# Tuning a minibinder against a bacterial acetyltransferase

Target, a GNAT family acetyltransferase: MDMLVNLFSPRIDALGLRAAKALDGSAITIRRAIPPELHILQDWTRAHFSPYWVSEVTVAMAHQPPGCLIATEGGSLLGFACYDATARGFFGPTGVAETQRGRGIGLALLHQTLVAMKSQGHAYAIIGAVGPVDFYAEAVGAMPIPTDSGDIYQGLLRAPAAFKDPGQ

Starting binder, 80 residues: MRRRYRMNREERRLYELLEELERRAERMLRETSDEERRRKLKFFIYAVNAYREFIESGKLYRQDEIISFIIKRLAKKLFS

The predicted pose of the binder on its target:
């Protein structure tokens, strides 16, 4: 299931306030990754998530400016979020290290990445292959995209049935 | 602000058309009890509202390919 975010929604500013409050007093920094960091992102993403996400991180990082924001603390990578990776106008993949969840990092990455998308001229963000539907609906007012049998993603290459689907 | 983007003729025509479609979708939403149709109408209103704001921003150039396709298909289903 894919969802649409209206980047003009006031819910995005509200998300920013929530994220700032959650991270208040921490040493966490959210910033755009730079090209020399690609190999670090690839190794980290492979270790914590999947090779499918490594492919998307690689695509995002090839843009100028790179379409990947990262959360760091004390030189350690805590999480990331990409845009324009799956396709132009898409948000994701995004992930936070399991041991670092619950600190508001995912909210901050979501917020700052949507802001980056808007500043680059996007009116919408598409969240592809959404797992936590309620999370995005509540966080930014995202709405499920009505789909018919003839959508533009029909016929995508998939791993053999013995492998996990991308975006898990 | 007086220096905000001024729409050209084509953009203004599109903006006004989207306004009309949004109003029509809002009326249909008030009259419809079918949940699937209500979801599609709510999504249409949501997407068109953002599209009109995008036109006003003067940055209409990259997003309309994918979203325009989705909006066109949904409009055909809703207003056919």
């Amino acid at each position: 299931m894919d969802m649409l975010v209206n980047l003009f929604s006031p819910r995005i500013d509200a998300l920013g306030l929530r994220a700032a409050k959650a991270l208040d007093g921490s040493a966490i920094t959210i910033r755009r990754a730079i090209p020399p960091e690609l190999h670090i992102l690839q190794d980290w993403t492979r270790a914590h998530f999947s090779p499918y996400w490594v492919s998307e991180v690689t695509v995002a990082m090839a843009h100028q400016p790179p379409g990947c924001l990262i959360a760091t603390e004390g030189g350690s990578l805590l999480g990331f979020a990409c845009y324009d990776a799956t396709a132009r106008g898409f948000f994701g993949p995004t992930g936070v290290a399991e041991t670092q969840r619950g600190r508001g990092i995912g909210l901050a990455l979501l917020h700052q990445t949507l802001v980056a998308m808007k500043s680059q001229g996007h009116a919408y963000a598409i969240i592809g292959a959404v797992g936590p539907v309620d999370f995005y609906a509540e966080a930014v007012g995202a709405m499920p995209i009505p789909t018919d049998s003839g959508d533009i993603y029909q016929g995508l290459l998939r791993a053999p049935a013995a492998f996990k689907d991308p975006g898990q | 602000m007086r220096r905000r983007y001024r729409m050209n003729r084509e953009e203004r025509r599109l903006y006004e058309l989207l306004e009309e479609l949004e109003r029509r979708a809002e009326r249909m939403l008030r009259e419809t009890s079918d949940e699937e149709r209500r979801r599609k109408l709510k999504f249409f209103i949501y997407a068109v509202n953002a599209y009109r704001e995008f036109i006003e921003s003067g940055k209409l150039y990259r997003q309309d390919e994918i979203i325009s396709f989705i909006i066109k298909r949904l409009a055909k289903k809703l207003f056919s």

The site centres on the target's strand residues Leu4, Asn6, Ala123, Tyr124 and Ile126, bordered by loops carrying Phe8, Arg88 and Met143 through Asp148. The binder faces it with helices 2 and 3 and their connecting loop.

All structures and binding effects here are computed, not measured. Each variant is compared with the reference, the best design so far. Mutated residues belong to the binder, and their contact partners to the target.

## p.Tyr46Glu + p.Arg73Lys

Tyr46 (helix 2) rests on Leu4, Val5, Asn6 and Met143 and hydrogen-bonds to the Asn6 and Gly141 backbones. Arg73 (helix 3) grazes Asp148. If built, would this variant beat the reference?

Prediction: Probably not; it falls far short. No reliable binding geometry emerges. A charge among nonpolar neighbours is a plausible cause, though neither mutation is tested alone.

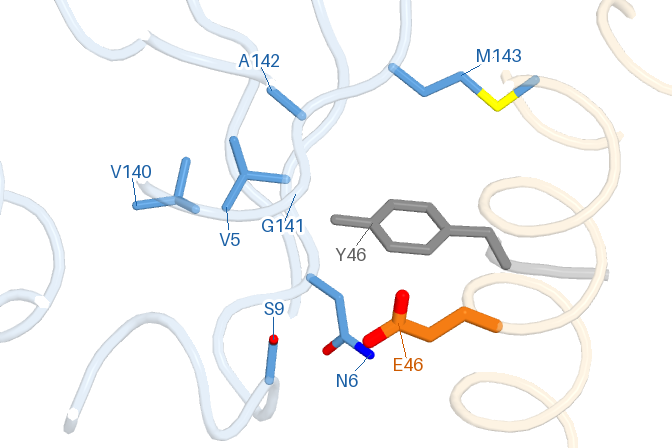
Binder p.Tyr46Glu near Val5, Asn6, Gly141 and Met143, with the old side chain gray, the new one orange and target residues blue. These views use one predicted model apiece and draw its polar contacts as dashes; only those that persist from model to model count as bonds in the text.

## p.Phe43Leu + p.Asn49Leu

In helix 2, Phe43 lies against Leu4, Pro144, Ile145 and Pro146, while Asn49 brushes Asn6. Would this variant be preferred for engaging the target?

Prediction: No, the reference binds better. The variant's placement is uncertain. Leucine may underfill the ring's space, but either mutation could contribute.

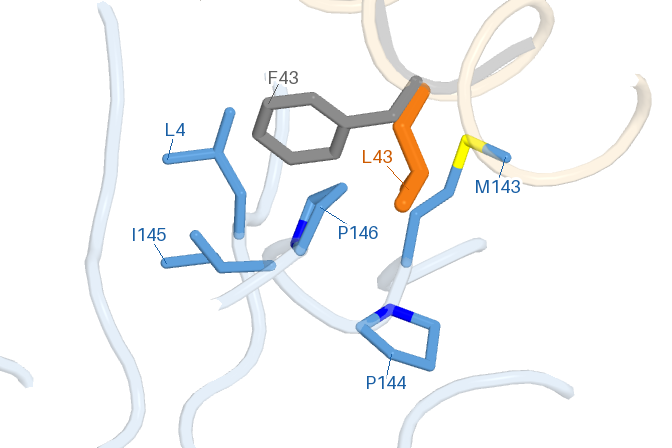
p.Phe43Leu overlaid on the reference pose, near Leu4 and Met143 through Pro146.

## p.Phe43Ala + p.Glu53Arg

Phe43 covers the patch around Ile145, and Glu53 (helix 2) touches Phe8. True or false: this variant binds less well than the reference.

Prediction: True, far less well. It finds no convincing fit. Removing the ring probably leaves a cavity, and the charge reversal may add to the cost.

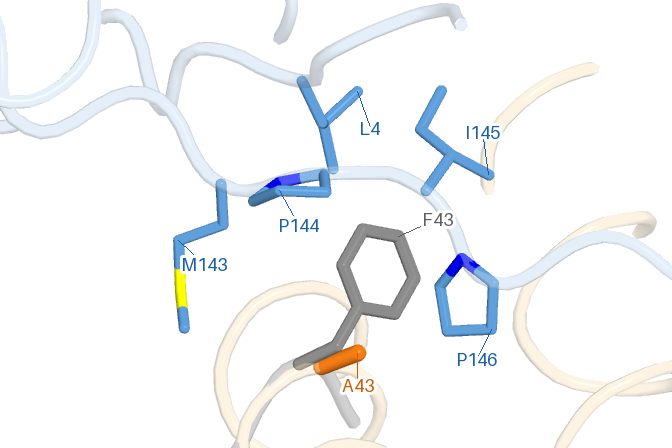
p.Phe43Ala overlaid on the reference pose, near Leu4 and Met143 through Pro146.

## p.Tyr61Phe

Tyr61, in the loop, has no lasting target contact. Could phenylalanine tighten the hold?

Prediction: No, the hold stays similar. Phe61 also stays clear, so the hydroxyl seems dispensable. Elsewhere, binder Arg73 meets Ser149 and binder Tyr51 loses its packing against Tyr124.

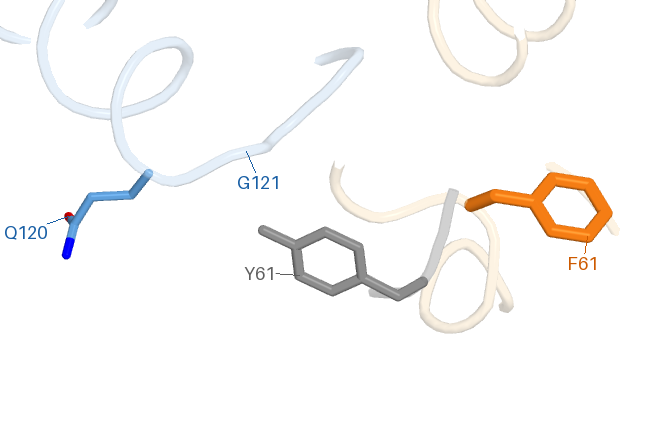
p.Tyr61Phe with target Gln120 and Gly121.

## p.Lys40Glu + p.Tyr46Phe

Lys40 (helix 2) leans on Pro146, and Tyr46 combines packing with hydrogen bonds to the target backbone. If built, would this variant outdo the reference?

Prediction: Most likely, yes. It becomes the reference. Glu40 keeps Pro146, despite a like charge nearby at Asp148. Phe46 retains Leu4 and Met143 without the hydrogen bonds, suggesting that the ring matters more than the hydroxyl. Binder Phe43 gains Met143, while binder Phe54 loses Phe8. Neither mutation can be credited alone.

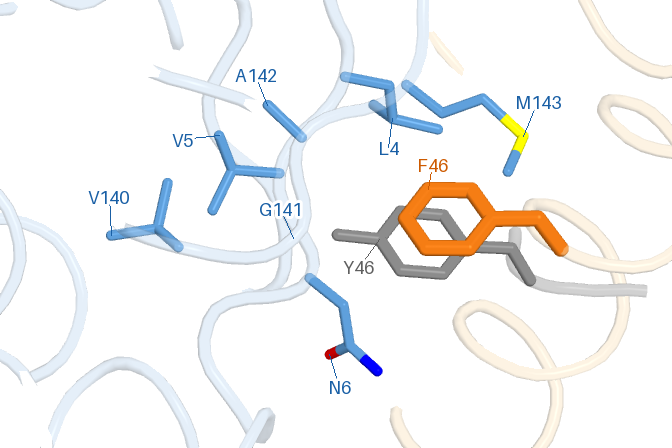
p.Tyr46Phe near target Leu4, Asn6, Gly141 and Met143.

## p.Ala50His

Ala50 (helix 2) sits against Asn6 and Tyr124. Would histidine be preferred here?

Prediction: No, the reference binds far better. The complex is poorly defined, perhaps because a rigid, polar ring fits this spot badly.

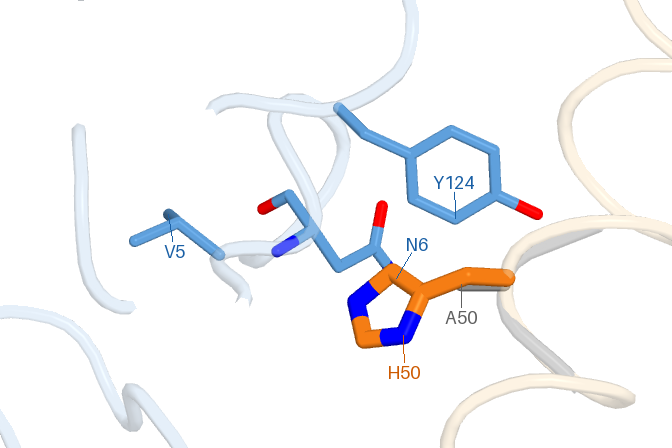
p.Ala50His overlaid on the reference pose, near Val5, Asn6 and Tyr124.

## p.Ile67Met

In the starting design, Ile67 (helix 3) nestles among Leu4, Tyr124 and Ile126. True or false: methinone's" > 

Prediction: True, binding is far weaker. No dependable arrangement appears. Both residues are nonpolar, so isoleucine's compact, branched shape probably matters.

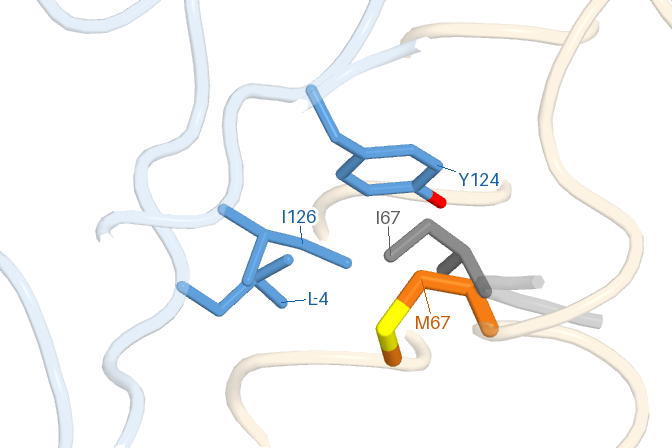
p.Ile67Met near target Leu4, Tyr124 and Ile126.

## p.Glu53Asn + p.Arg73Tyr

Glu53 now hydrogen-bonds to Asn6 and touches Phe8. Arg73 skims Asp148 through Gly150. Could this pair tighten the hold?

Prediction: No, the hold is much looser. The binder's position is unresolved. Asparagine may be too short to replace glutamate, but the two effects cannot be separated.

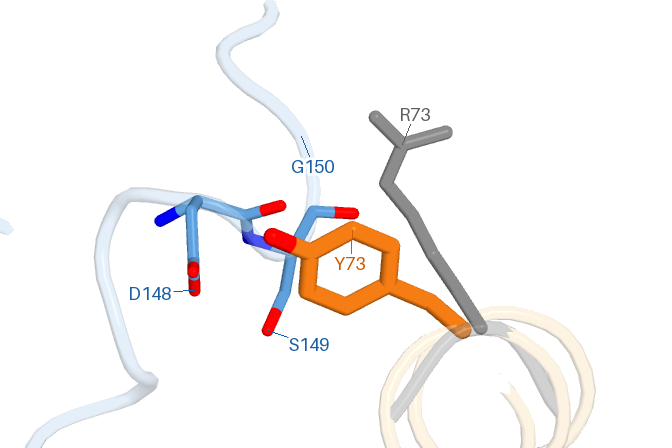
p.Arg73Tyr overlaid on the reference pose, near Asp148, Ser149 and Gly150.

## p.Phe46Glu + p.Tyr51Trp

Phe46 contacts Leu4 and Met143. Tyr51 (helix 2) meets Tyr124 through packing and a backbone hydrogen bond. If built, would this variant beat the reference?

Prediction: Probably not; it trails badly. No trustworthy pose forms. Glutamate again faces nonpolar partners, although tryptophan's bulk may also interfere.

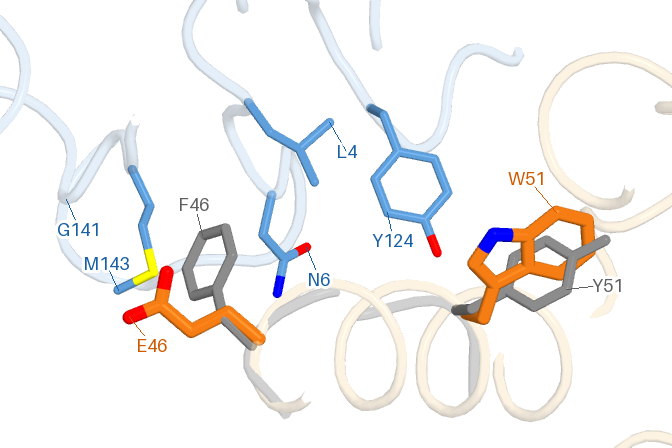
p.Phe46Glu + p.Tyr51Trp overlaid on the reference pose, near Leu4, Asn6, Tyr124 and Met143.

## p.Lys77Gln

Lys77 (helix 3) forms a salt bridge with Asp148. Would glutamine be preferred?

Prediction: No, the reference binds better. Neutral Gln77 only grazes Asp148, and binder Tyr51 loses its packing against Tyr124. The missing charge pair is the likely cost.

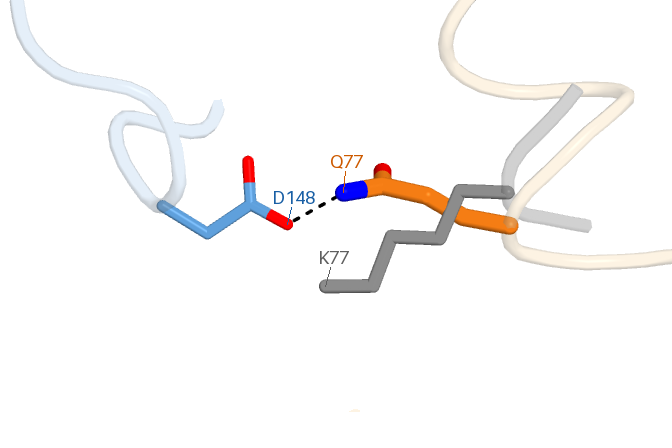
p.Lys77Gln with target Asp148.

## p.Glu53Trp

Glu53 links to Asn6 and lies against Phe8. True or false: tryptophan here weakens binding.

Prediction: True, by a wide margin. The docking is unreliable. With arginine and asparagine also appearing in weaker variants, glutamate's particular reach and hydrogen bonding seem useful.

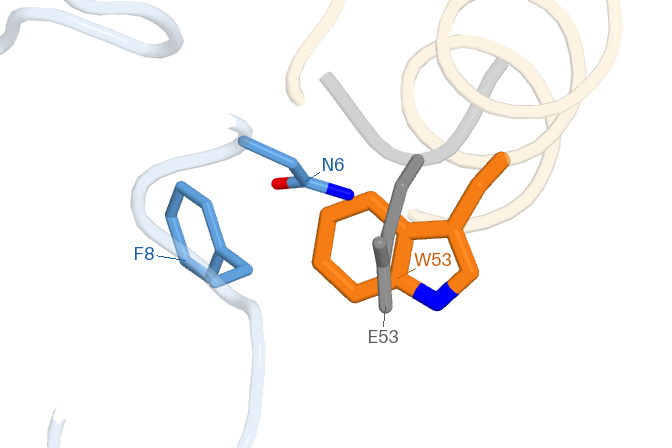
p.Glu53Trp near target Asn6 and Phe8.

## p.Tyr51Lys + p.Gln63Ala

Tyr51 engages Tyr124, while loop residue Gln63 lightly touches Arg88 and Gly121. Could this pair give a tighter hold?

Prediction: No, the hold is about the same. Lys51 merely brushes Tyr124, and Ala63 makes no steady contact. Binder Arg62 may compensate by touching Gly121 and hydrogen-bonding to the Gln120 backbone, though it also nears the like-charged Arg88.

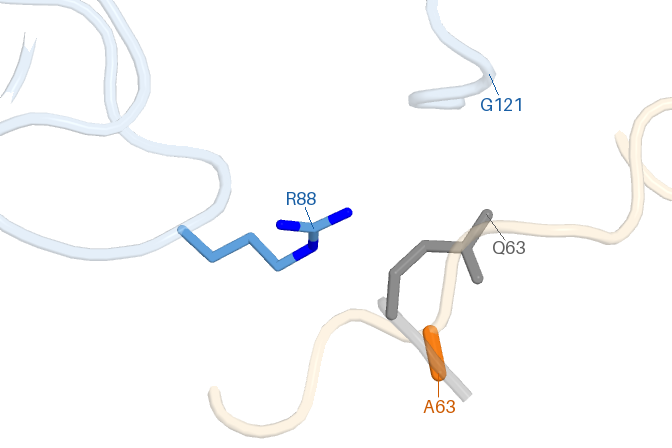
p.Gln63Ala with target Arg88 and Gly121.

## p.Phe43Met

Phe43 spans Leu4 and Met143 through Pro146. If built, would the methionine variant surpass the reference?

Prediction: Probably not; it falls far short. Its pose is uncertain. Together with the leucine and alanine variants, this suggests the patch needs a broad, flat ring.

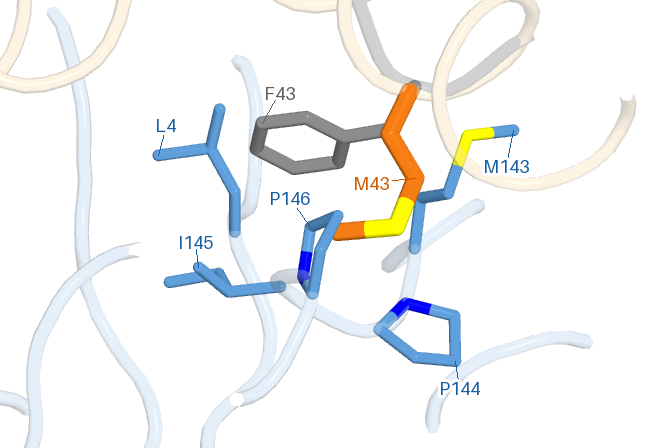
p.Phe43Met overlaid on the reference pose, near Leu4 and Met143 through Pro146.

## p.Ala50Ile

Ala50 offers only a methyl group to Asn6 and Tyr124. Would isoleucine be preferred?

Prediction: Yes, it binds better and becomes the reference. Ile50 keeps both partners and reaches Leu4, even as binder Tyr51 loses Tyr124 and binder Ser57 loses Phe8. Given the histidine result, this spot seems to welcome extra bulk when it is aliphatic.

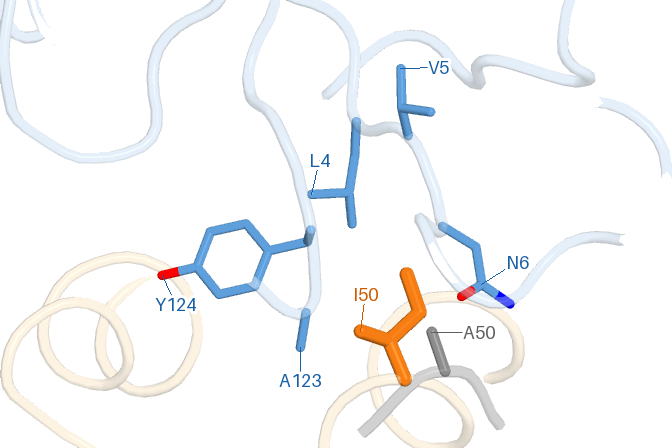
p.Ala50Ile near target Leu4, Asn6 and Tyr124.

## p.Phe46Arg

Phe46 now rests on Leu4, Asn6 and Met143. True or false: arginine here weakens binding.

Prediction: True, and greatly. No credible complex forms. Alongside the glutamate variants, this suggests that neither charge suits this largely nonpolar patch.

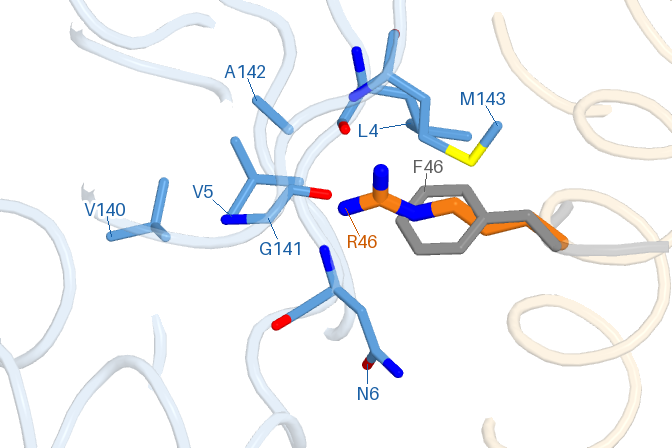
p.Phe46Arg overlaid on the reference pose, near Leu4, Asn6 and Met143.

## p.Phe54Ile + p.Arg73Asn

Phe54 (helix 2) touches Ala123. Arg73 lies against Ser149 and hydrogen-bonds to the Asp148 and Ser149 backbones. Could this pair tighten the hold?

Prediction: Yes, a much tighter hold, making this the reference. Ile54 contacts Phe8, Ala123 and Tyr124, while Asn73 leaves the interface. Binder Ser57 regains Phe8, and binder Gln63 meets Ala123 and hydrogen-bonds to the Gly121 backbone. The smaller Ile54 may let this end settle closer, but neither mutation is isolated.

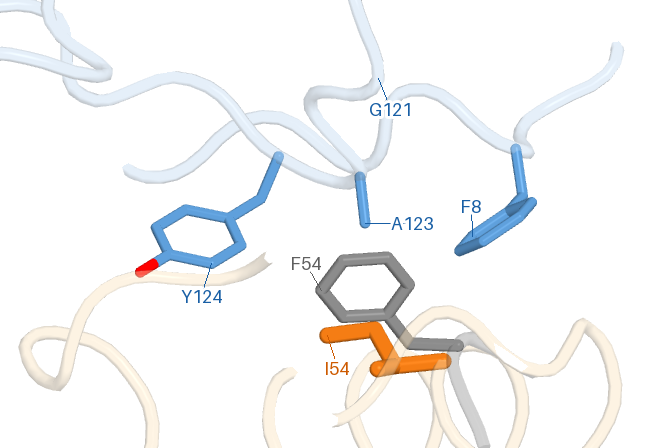
p.Phe54Ile near target Phe8, Ala123 and Tyr124.

## p.Arg62Leu

Loop residue Arg62 makes a backbone hydrogen bond with Arg88. If built, would the leucine variant beat the reference?

Prediction: Probably not; they are about even, so the reference stays. Leu62 only skims Arg88 and Gly121, suggesting that this position contributes little.

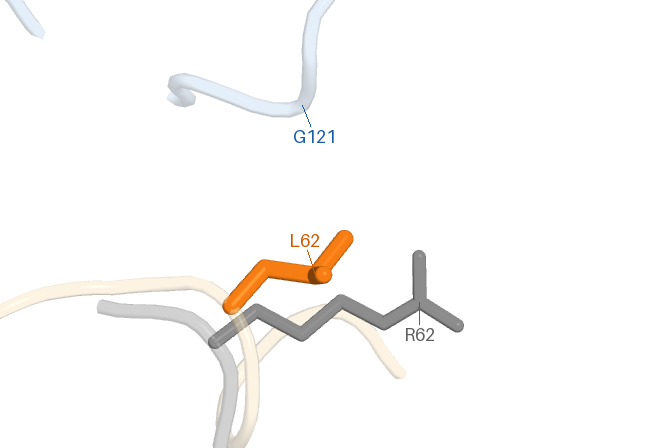
p.Arg62Leu with target Gly121.

## The final design and the target's preferences

The best design carries p.Lys40Glu + p.Tyr46Phe + p.Ala50Ile + p.Phe54Ile + p.Arg73Asn. It is predicted to bind far better than the start, with a confidently modelled interface.

Final binder: MRRRYRMNREERRLYELLEELERRAERMLRETSDEERRRELKFFIFAVNIYREIIESGKLYRQDEIISFIIKNLAKKLFS

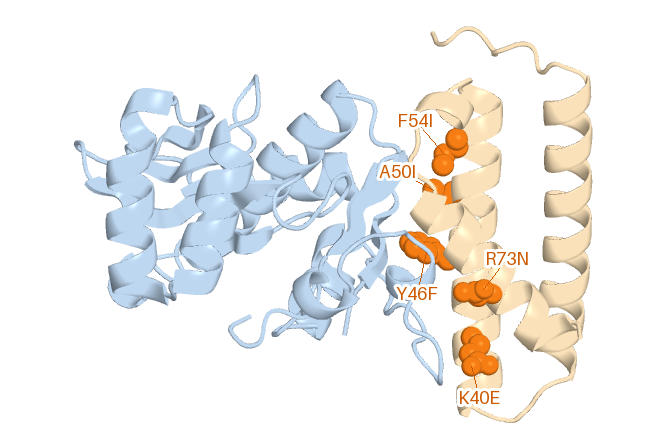
The final complex, with the target pale blue, the binder pale orange and side chains that differ from the start as orange spheres.

The predictions favor a nonpolar core of well-matched shapes. Binder Phe43 and Phe46 supply rings for the target's Leu4 and Met143, with Phe43 extending to Pro146. Branched aliphatic side chains suit binder positions 50, 54 and 67, covering the target's Leu4, Asn6, Phe8, Ala123 and Tyr124, although Ile54 is tested only alongside Asn73.

At the rim, the predictions favor keeping binder Glu53 by the target's Phe8 and binder Lys77 paired with Asp148. Binder positions 51, 61 and 62 look more tolerant. They disfavor charge at binder position 46, non-aromatic residues at 43, histidine at 50, tryptophan at 53, methionine at 67 and neutral glutamine at 77.